Biochemist: How does a binder grip a small hydrophobic patch bordered by exposed backbone and charges of both signs? That is the problem posed by this site on an archaeal DUF5615 domain-containing protein.

The target sequence is: MECITIQHGEIRDNRTLDDLLKSGIEELFVVDLDSIRSGAPNLKLYGSLSKYFELIVMNYPYRVSDLIDTFVSGASRVVISNDITDRLIREYLSVSDQLVMKYANNTTCRVFSLLGGNMFLSNIEINMIYSTLYAYGVRIQSNTAITKRDSQKIIILDNFPAQEFQ

The starting minibinder, 78 residues long, is: MEEEIEKLIDKLAELFADMYGPLLDYTPEEAKEHFRKNLKRLKKKFSKEKMSKFLKALKEALKAYKKERKEQFGEEEE

Here is the predicted structure of the unmutated complex.
């Protein structure tokens, strides 16, 4: 699954939109730095990209209204932070079953799973990269890892921008 | 009912387009079609229970937005 970063309303990648269109990909993983850092999601760009790709948007919504805006603007799945309250987890899960939590071995991820969350984002460190990730004891063979437990899925990035999230 | 969900999708797409369309540089027709298409895509992805709750949450968010807009810019009649 191809991954791009966006900031200030623009694609922040060495590839243009035309390059991505010519590649023939159907799914696009989008990391929104403005949303993650400042709570300012690039909703217009989600809309533009969603015309051509099925979007997985990593923007760490701050509240339910931000999550709703993200889906309505064009996201098919949303990656949420693992540093949020149990109340917020319940609110997010009450309105969507298309949530991906950033995996960590912590109480928040366990609560997400117990409340019915079934998708986690995981990454290997440092060497960056564009390589297979391990989480929750999963077998990793593709852009999407599936846990052996209860049909849980883990989404794997081909191209994770290590500088901004490690 | 399926028909009631489709009517709600059409209504909410129009309201959401009114709220966000100008901010996204869409014409009114483009905005309505964009958000209608997105809500229908979510209907295919979300379970029926979650879609119903999602649409209720969207409706409440739009009510709050309209109330805030009236307070900031004075009274408007629709």
């Amino acid at each position: 699954m191809e991954c791009i970063t966006i900031q200030h309303g623009e694609i922040r990648d060495n590839r243009t939109l035309d390059d991505l269109l010519k590649s023939g990909i159907e799914e696009l993983f989008v990391v929104d730095l403005d949303s993650i850092r400042s709570g300012a999601p690039n909703l217009k760009l989600y809309g533009s990209l969603s015309k051509y790709f099925e979007l997985i948007v990593m923007n760490y919504p701050y509240r339910v209204s931000d999550l709703i805006d993200t889906f309505v603007s064009g996201a098919s799945r949303v990656v949420i932070s693992n540093d949020i309250t149990d109340r917020l987890i319940r609110e997010y899960l009450s309105v969507s079953d298309q949530l991906v939590m950033k995996y960590a071995n912590n109480t928040t991820c366990r609560v997400f799973s117990l409340l019915g969350g079934n998708m986690f984002l995981s990454n290997i460190e440092i060497n960056m990269i564009y390589s297979t990730l391990y989480a929750y004891g999963v077998r990793i063979q593709s852009n999407t890892a599936i846990t052996k437990r209860d049909s849980q899925k883990i989404i794997i990035l081909d191209n994770f921008p290590a500088q901004e999230f490690q | 009912m399926e028909e009631e969900i489709e009517k709600l999708i059409d209504k909410l797409a129009e309201l959401f387009a009114d709220m966000y369309g100008p901010l996204l540089d869409y014409t009114p027709e483009e905005a309505k079609e964009h958000f209608r298409k997105n809500l229908k895509r979510l209907k295919k992805k979300f379970s029926k229970e979650k879609m119903s709750k999602f649409l209720k949450a969207l409706k409440e968010a739009l009510k709050a937005y309209k109330k805030e807009r009236k307070e900031q810019f004075g009274e408007e009649e629709e």

Structural biologist: The structures and effects here all come from computer prediction, with nothing measured in a lab. Each variant is compared with its parent, the best design so far.

Biochemist: How does K45E, in the binder's second helix, affect recognition of the target?

Structural biologist: Predicted recognition suffers badly. The lysine forms a salt bridge with target E54 and meets target Q98 through packing and a backbone hydrogen bond. With glutamate, no reliable binding arrangement emerges, plausibly because attraction to E54 becomes repulsion.

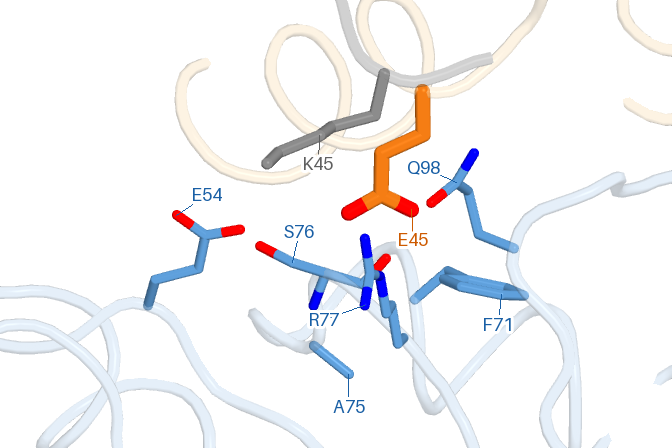
K45E is overlaid on the parent's pose, with the old side chain gray, the new one orange and target residues, including E54 and Q98, blue. Each close-up shows one of several predicted models, with close polar atoms joined by dashes; only those that persist from model to model count as bonds in the text.

Biochemist: True or false: L39K, on the same helix, changes binding very little.

Structural biologist: False; predicted binding deteriorates sharply. The leucine rests against target V72, while the lysine variant cannot be placed with confidence. Burying a charge against valine is probably costly.

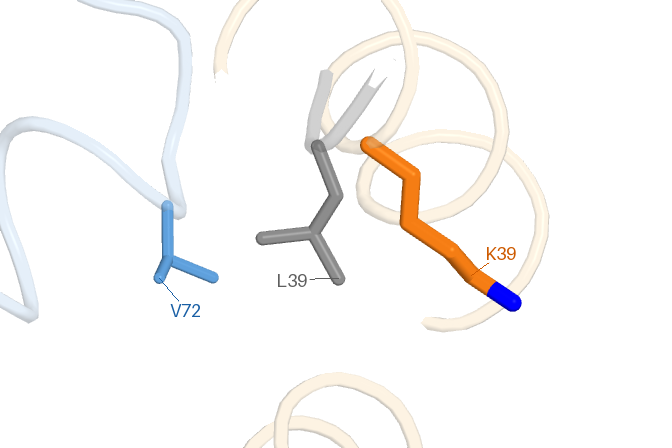
L39K is shown beside target V72.

Biochemist: Does F54M, in the third helix, loosen the binder's hold?

Structural biologist: Yes, the modelled hold is much reduced. The ring covers target I68, F71 and V72, and with methionine the docking becomes uncertain. A flexible chain, though hydrophobic, may be a poor replacement for a broad, rigid face.

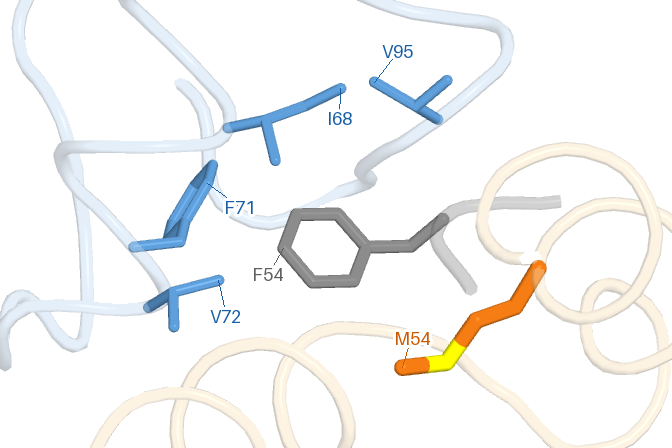
F54M is overlaid on the parent's pose near target I68, F71 and V72.

Biochemist: What does R41Y, in the second helix, do to recognition?

Structural biologist: It is predicted to suffer greatly. Arginine hydrogen-bonds to a target loop, at S76 and the backbone of G74 and A75. The variant has no dependable placement, perhaps because tyrosine cannot reproduce arginine's spread of donors.

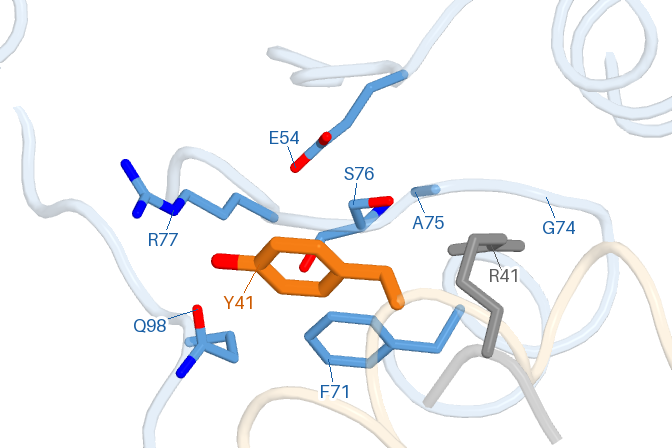
R41Y is overlaid on the parent's pose near target G74, A75 and S76.

Biochemist: True or false: N38H, a turn earlier, makes little difference.

Structural biologist: False; computed binding is far worse. Asparagine hydrogen-bonds to the backbone of target V72 and S73, whereas histidine leaves the complex unresolved. Backbone partners have little freedom to move, so a bulkier ring may miss the required geometry.

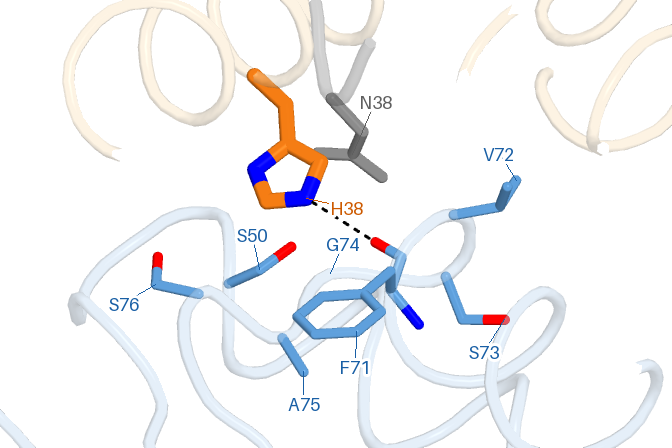
N38H is shown with target V72 and S73.

Biochemist: Does L58V, in the third helix, reduce the hold?

Structural biologist: No, the predicted hold becomes firmer, and this variant becomes the parent. Leucine lies against target I68 and V72, while the shorter valine only grazes them. Those contacts don't explain the gain, though less bulk might let neighbouring residues settle better.

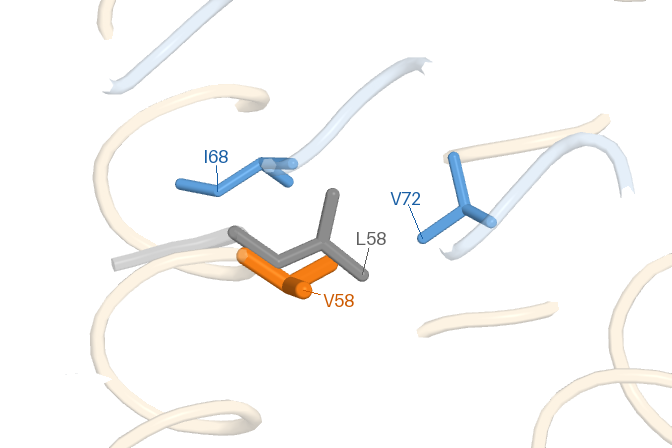
L58V is shown with target I68 and V72.

Biochemist: How does L24F, in the first helix, affect recognition?

Structural biologist: Predicted recognition improves. Phenylalanine keeps leucine's contacts with target L43 and K44 and also reaches S73, while binder V58 now nestles against target I68. The larger ring seems to fill available space. The new parent carries both L58V and L24F.

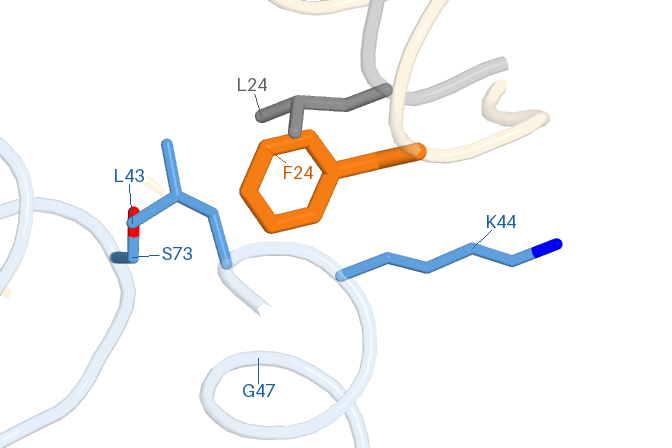
L24F is shown with target L43, K44 and S73.

Biochemist: True or false: F54L leaves binding much like this parent's.

Structural biologist: False; modelled binding falls steeply. Here the ring touches target I68, F71, V72 and V95, and leucine yields no trustworthy complex. As with methionine, hydrophobicity without the ring's size and shape appears insufficient.

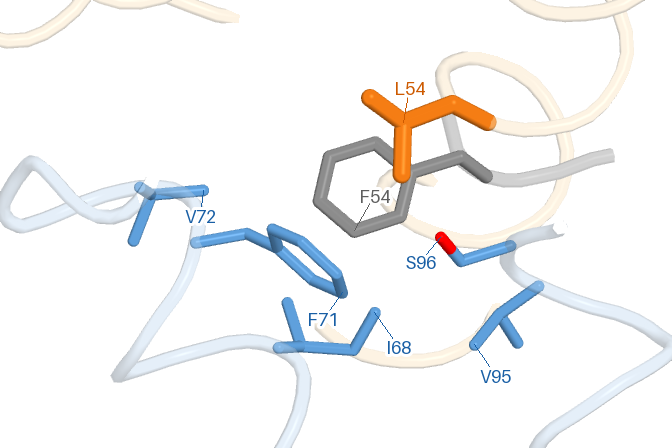
F54L is shown among target I68, F71, V72 and V95.

Biochemist: Does N38E weaken the hold?

Structural biologist: Yes, the expected hold is far weaker. Asparagine touches target V72 and bonds to the backbone there and at S73; the glutamate variant finds no convincing fit. A carboxylate cannot donate to backbone carbonyls, so together with histidine this suggests a need for a compact donor.

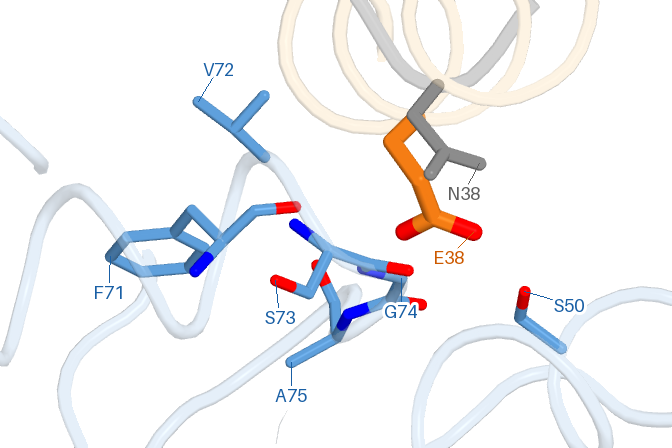
N38E is overlaid on the parent's pose near target V72 and S73.

Biochemist: What happens to recognition with F35G, in the second helix?

Structural biologist: It suffers severely in the prediction. The ring leans on target V72, while glycine makes no lasting contact. Binder Y20 and L23 gain packing against target V72 and L43 respectively, but binder V58 loses target I68. Glycine probably leaves a cavity and may destabilise the helix.

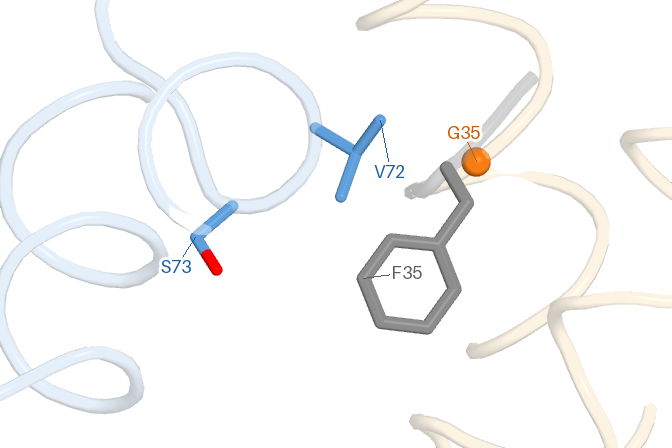
F35G is shown with target V72 and S73.

Biochemist: True or false: K50I, in the third helix, hardly changes binding.

Structural biologist: True, as predicted, so the parent stays. Isoleucine loses lysine's hydrogen bond to the backbone of target L93 but still lies against target S96 and D97, and binder K45 gains contact with target S76. Apparently neither that bond nor the positive charge is essential.

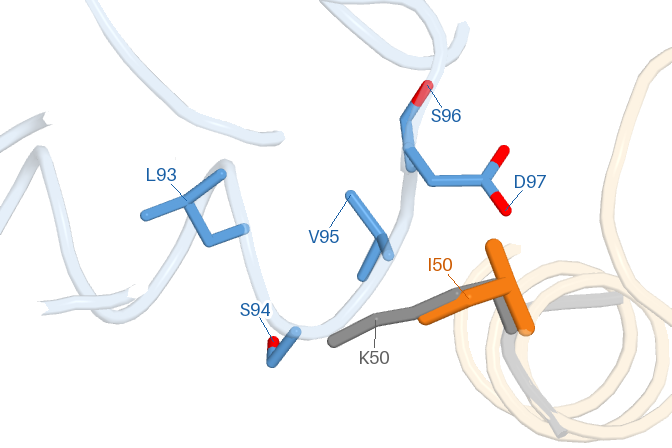
K50I is shown with target L93, S96 and D97.

Biochemist: Does F35Y reduce the hold?

Structural biologist: Yes, the computed hold is reduced. Either ring contacts target V72, but binder Y20 loses its hydrogen bond to target D69. The added hydroxyl may disturb a snug, nonpolar space that glycine fails to fill.

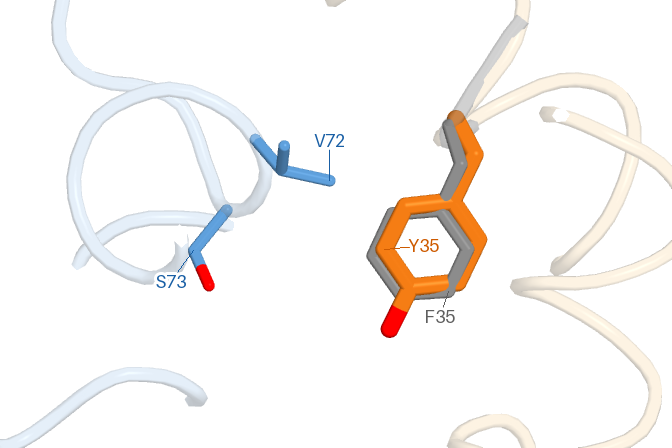
F35Y is shown beside target V72 and S73.

Biochemist: How does K53A, in the third helix, affect recognition?

Structural biologist: Predicted recognition suffers. Lysine only brushes target S94 and V95, and alanine still brushes S94, so the local contacts explain little. Elsewhere, binder N38 and V58 lose their packing against target V72 and I68 respectively, hinting at an indirect shift.

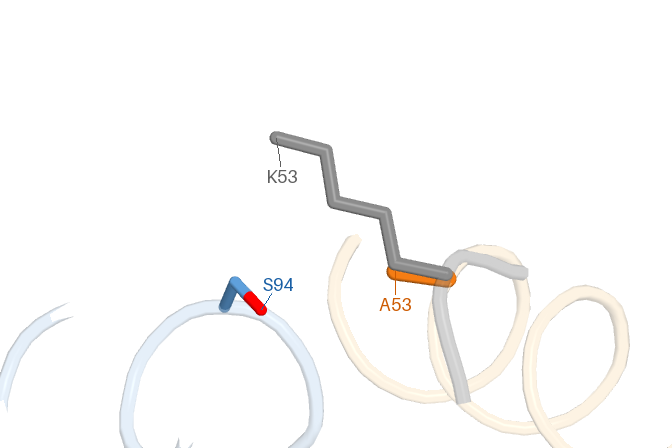
K53A is shown beside target S94.

Biochemist: True or false: K50E has little effect on binding.

Structural biologist: False; predicted binding deteriorates greatly. Glutamate trades lysine's contacts for a hydrogen bond to target Q98 and sits close to the negative target D97. Binder H34 and K45 lose hydrogen bonds to target S73 and Q98 respectively, and binder F46 parts from target S96. Charge repulsion plausibly unsettles the wider interface.

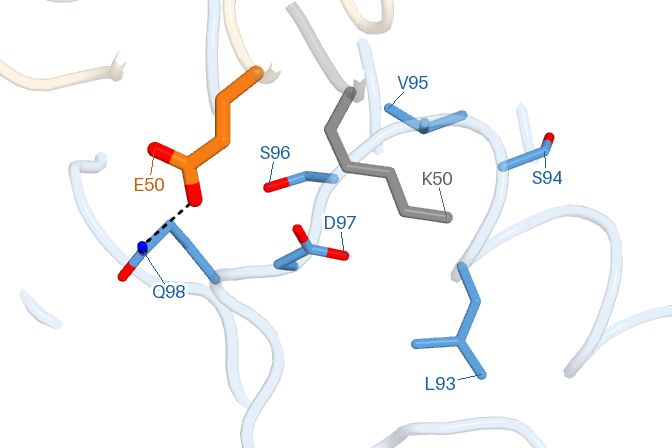
K50E is shown with target S96, D97 and Q98.

Biochemist: Does K50R loosen the hold?

Structural biologist: Yes, drastically, in the prediction. Where lysine fits against target L93, S96 and D97, arginine gives no reliable arrangement, so no contacts explain the loss. Since isoleucine is tolerated, the long side chain with its broad guanidinium may simply not fit.

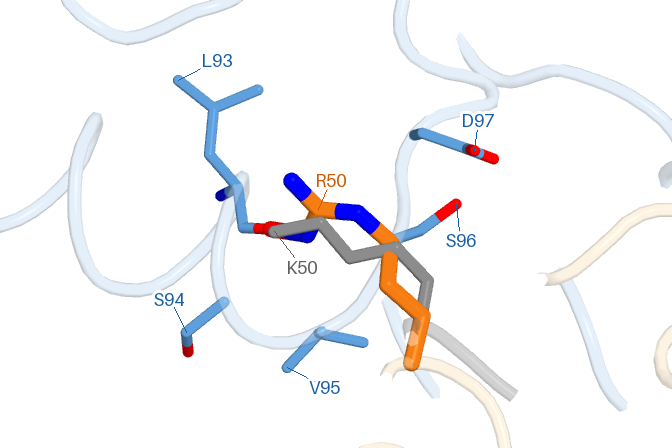
K50R is shown with target L93, S96 and D97.

Biochemist: What does F46Y, in the loop between the second and third helices, do to recognition?

Structural biologist: Modelled recognition suffers. Phenylalanine sits against target F71, S96 and Q98. Tyrosine hydrogen-bonds to target S96 and exchanges the F71 contact for D97. Meanwhile binder S47 loses its hydrogen bonds to target D97, and binder K45 its backbone bond to target Q98. Accommodating the hydroxyl seems to cost more than it returns.

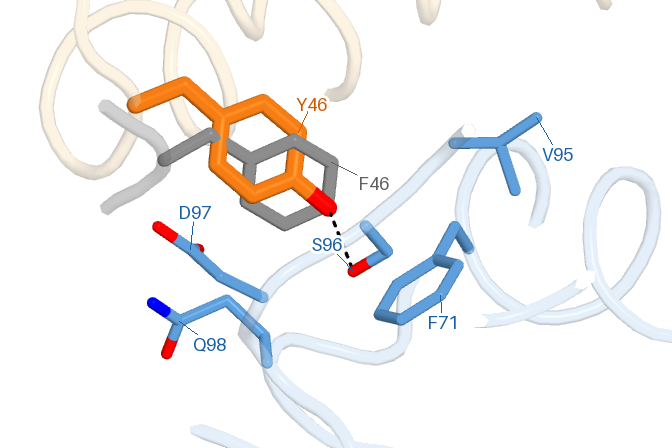
F46Y is shown with target F71, S96, D97 and Q98.

Biochemist: True or false: L42H, in the second helix, changes binding very little.

Structural biologist: False; expected binding is far poorer. Leucine presses against target F71, and with histidine the binder's position is uncertain. The polar imidazole probably lacks hydrogen-bond partners against that nonpolar ring.

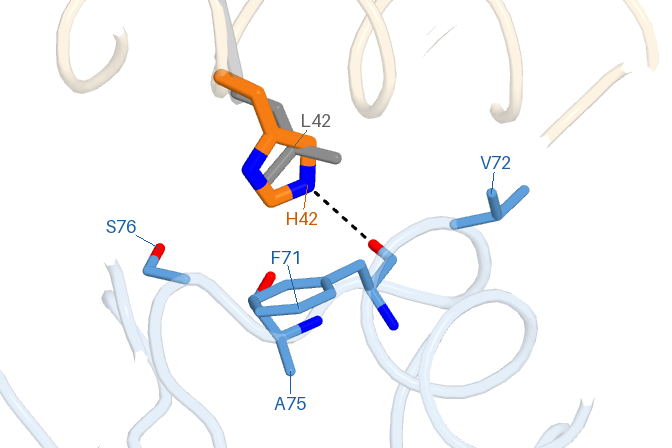
L42H is shown with target F71 and V72.

Biochemist: Which design comes out best overall?

Structural biologist: The one carrying L24F and L58V, which is predicted to bind far better than the starting design, with a confidently modelled interface.

Its sequence is: MEEEIEKLIDKLAELFADMYGPLFDYTPEEAKEHFRKNLKRLKKKFSKEKMSKFLKAVKEALKAYKKERKEQFGEEEE

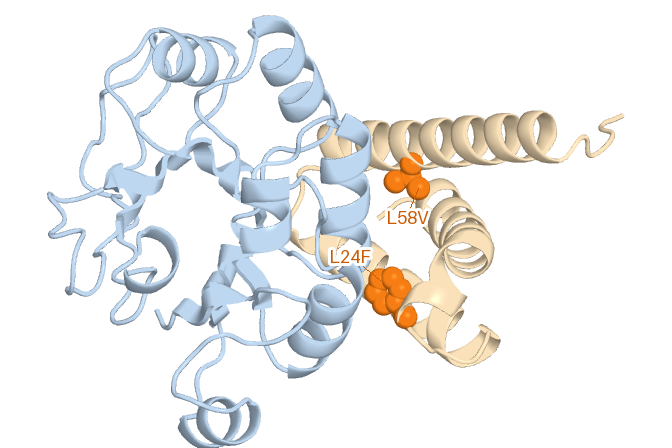
The whole final complex shows the target in pale blue and the binder in pale orange, with the L24F and L58V side chains as orange spheres.

Biochemist: So what does this target want from a binder?

Structural biologist: The predictions favor closely fitted nonpolar cover over target I68, F71 and V72. On the binder, that means phenylalanine at 35, 46 and 54, leucine at 39 and 42, and the smaller valine at 58. Phenylalanine at binder position 24 extends the packing across target L43, K44 and S73.

Around that patch, they favor binder N38 and R41 for hydrogen bonds to the target's backbone, and binder K45 opposite target E54. Binder K53 is preferred to alanine despite its faint contact, while position 50 accepts lysine or isoleucine.

They argue against acidic residues at binder positions 38, 45 and 50, arginine at 50, and rings in place of N38 or R41. Within the binder's hydrophobic face, they disfavor polar replacements for L39 and L42, hydroxyls on F35 and F46, and loss of the ring at 35 or 54.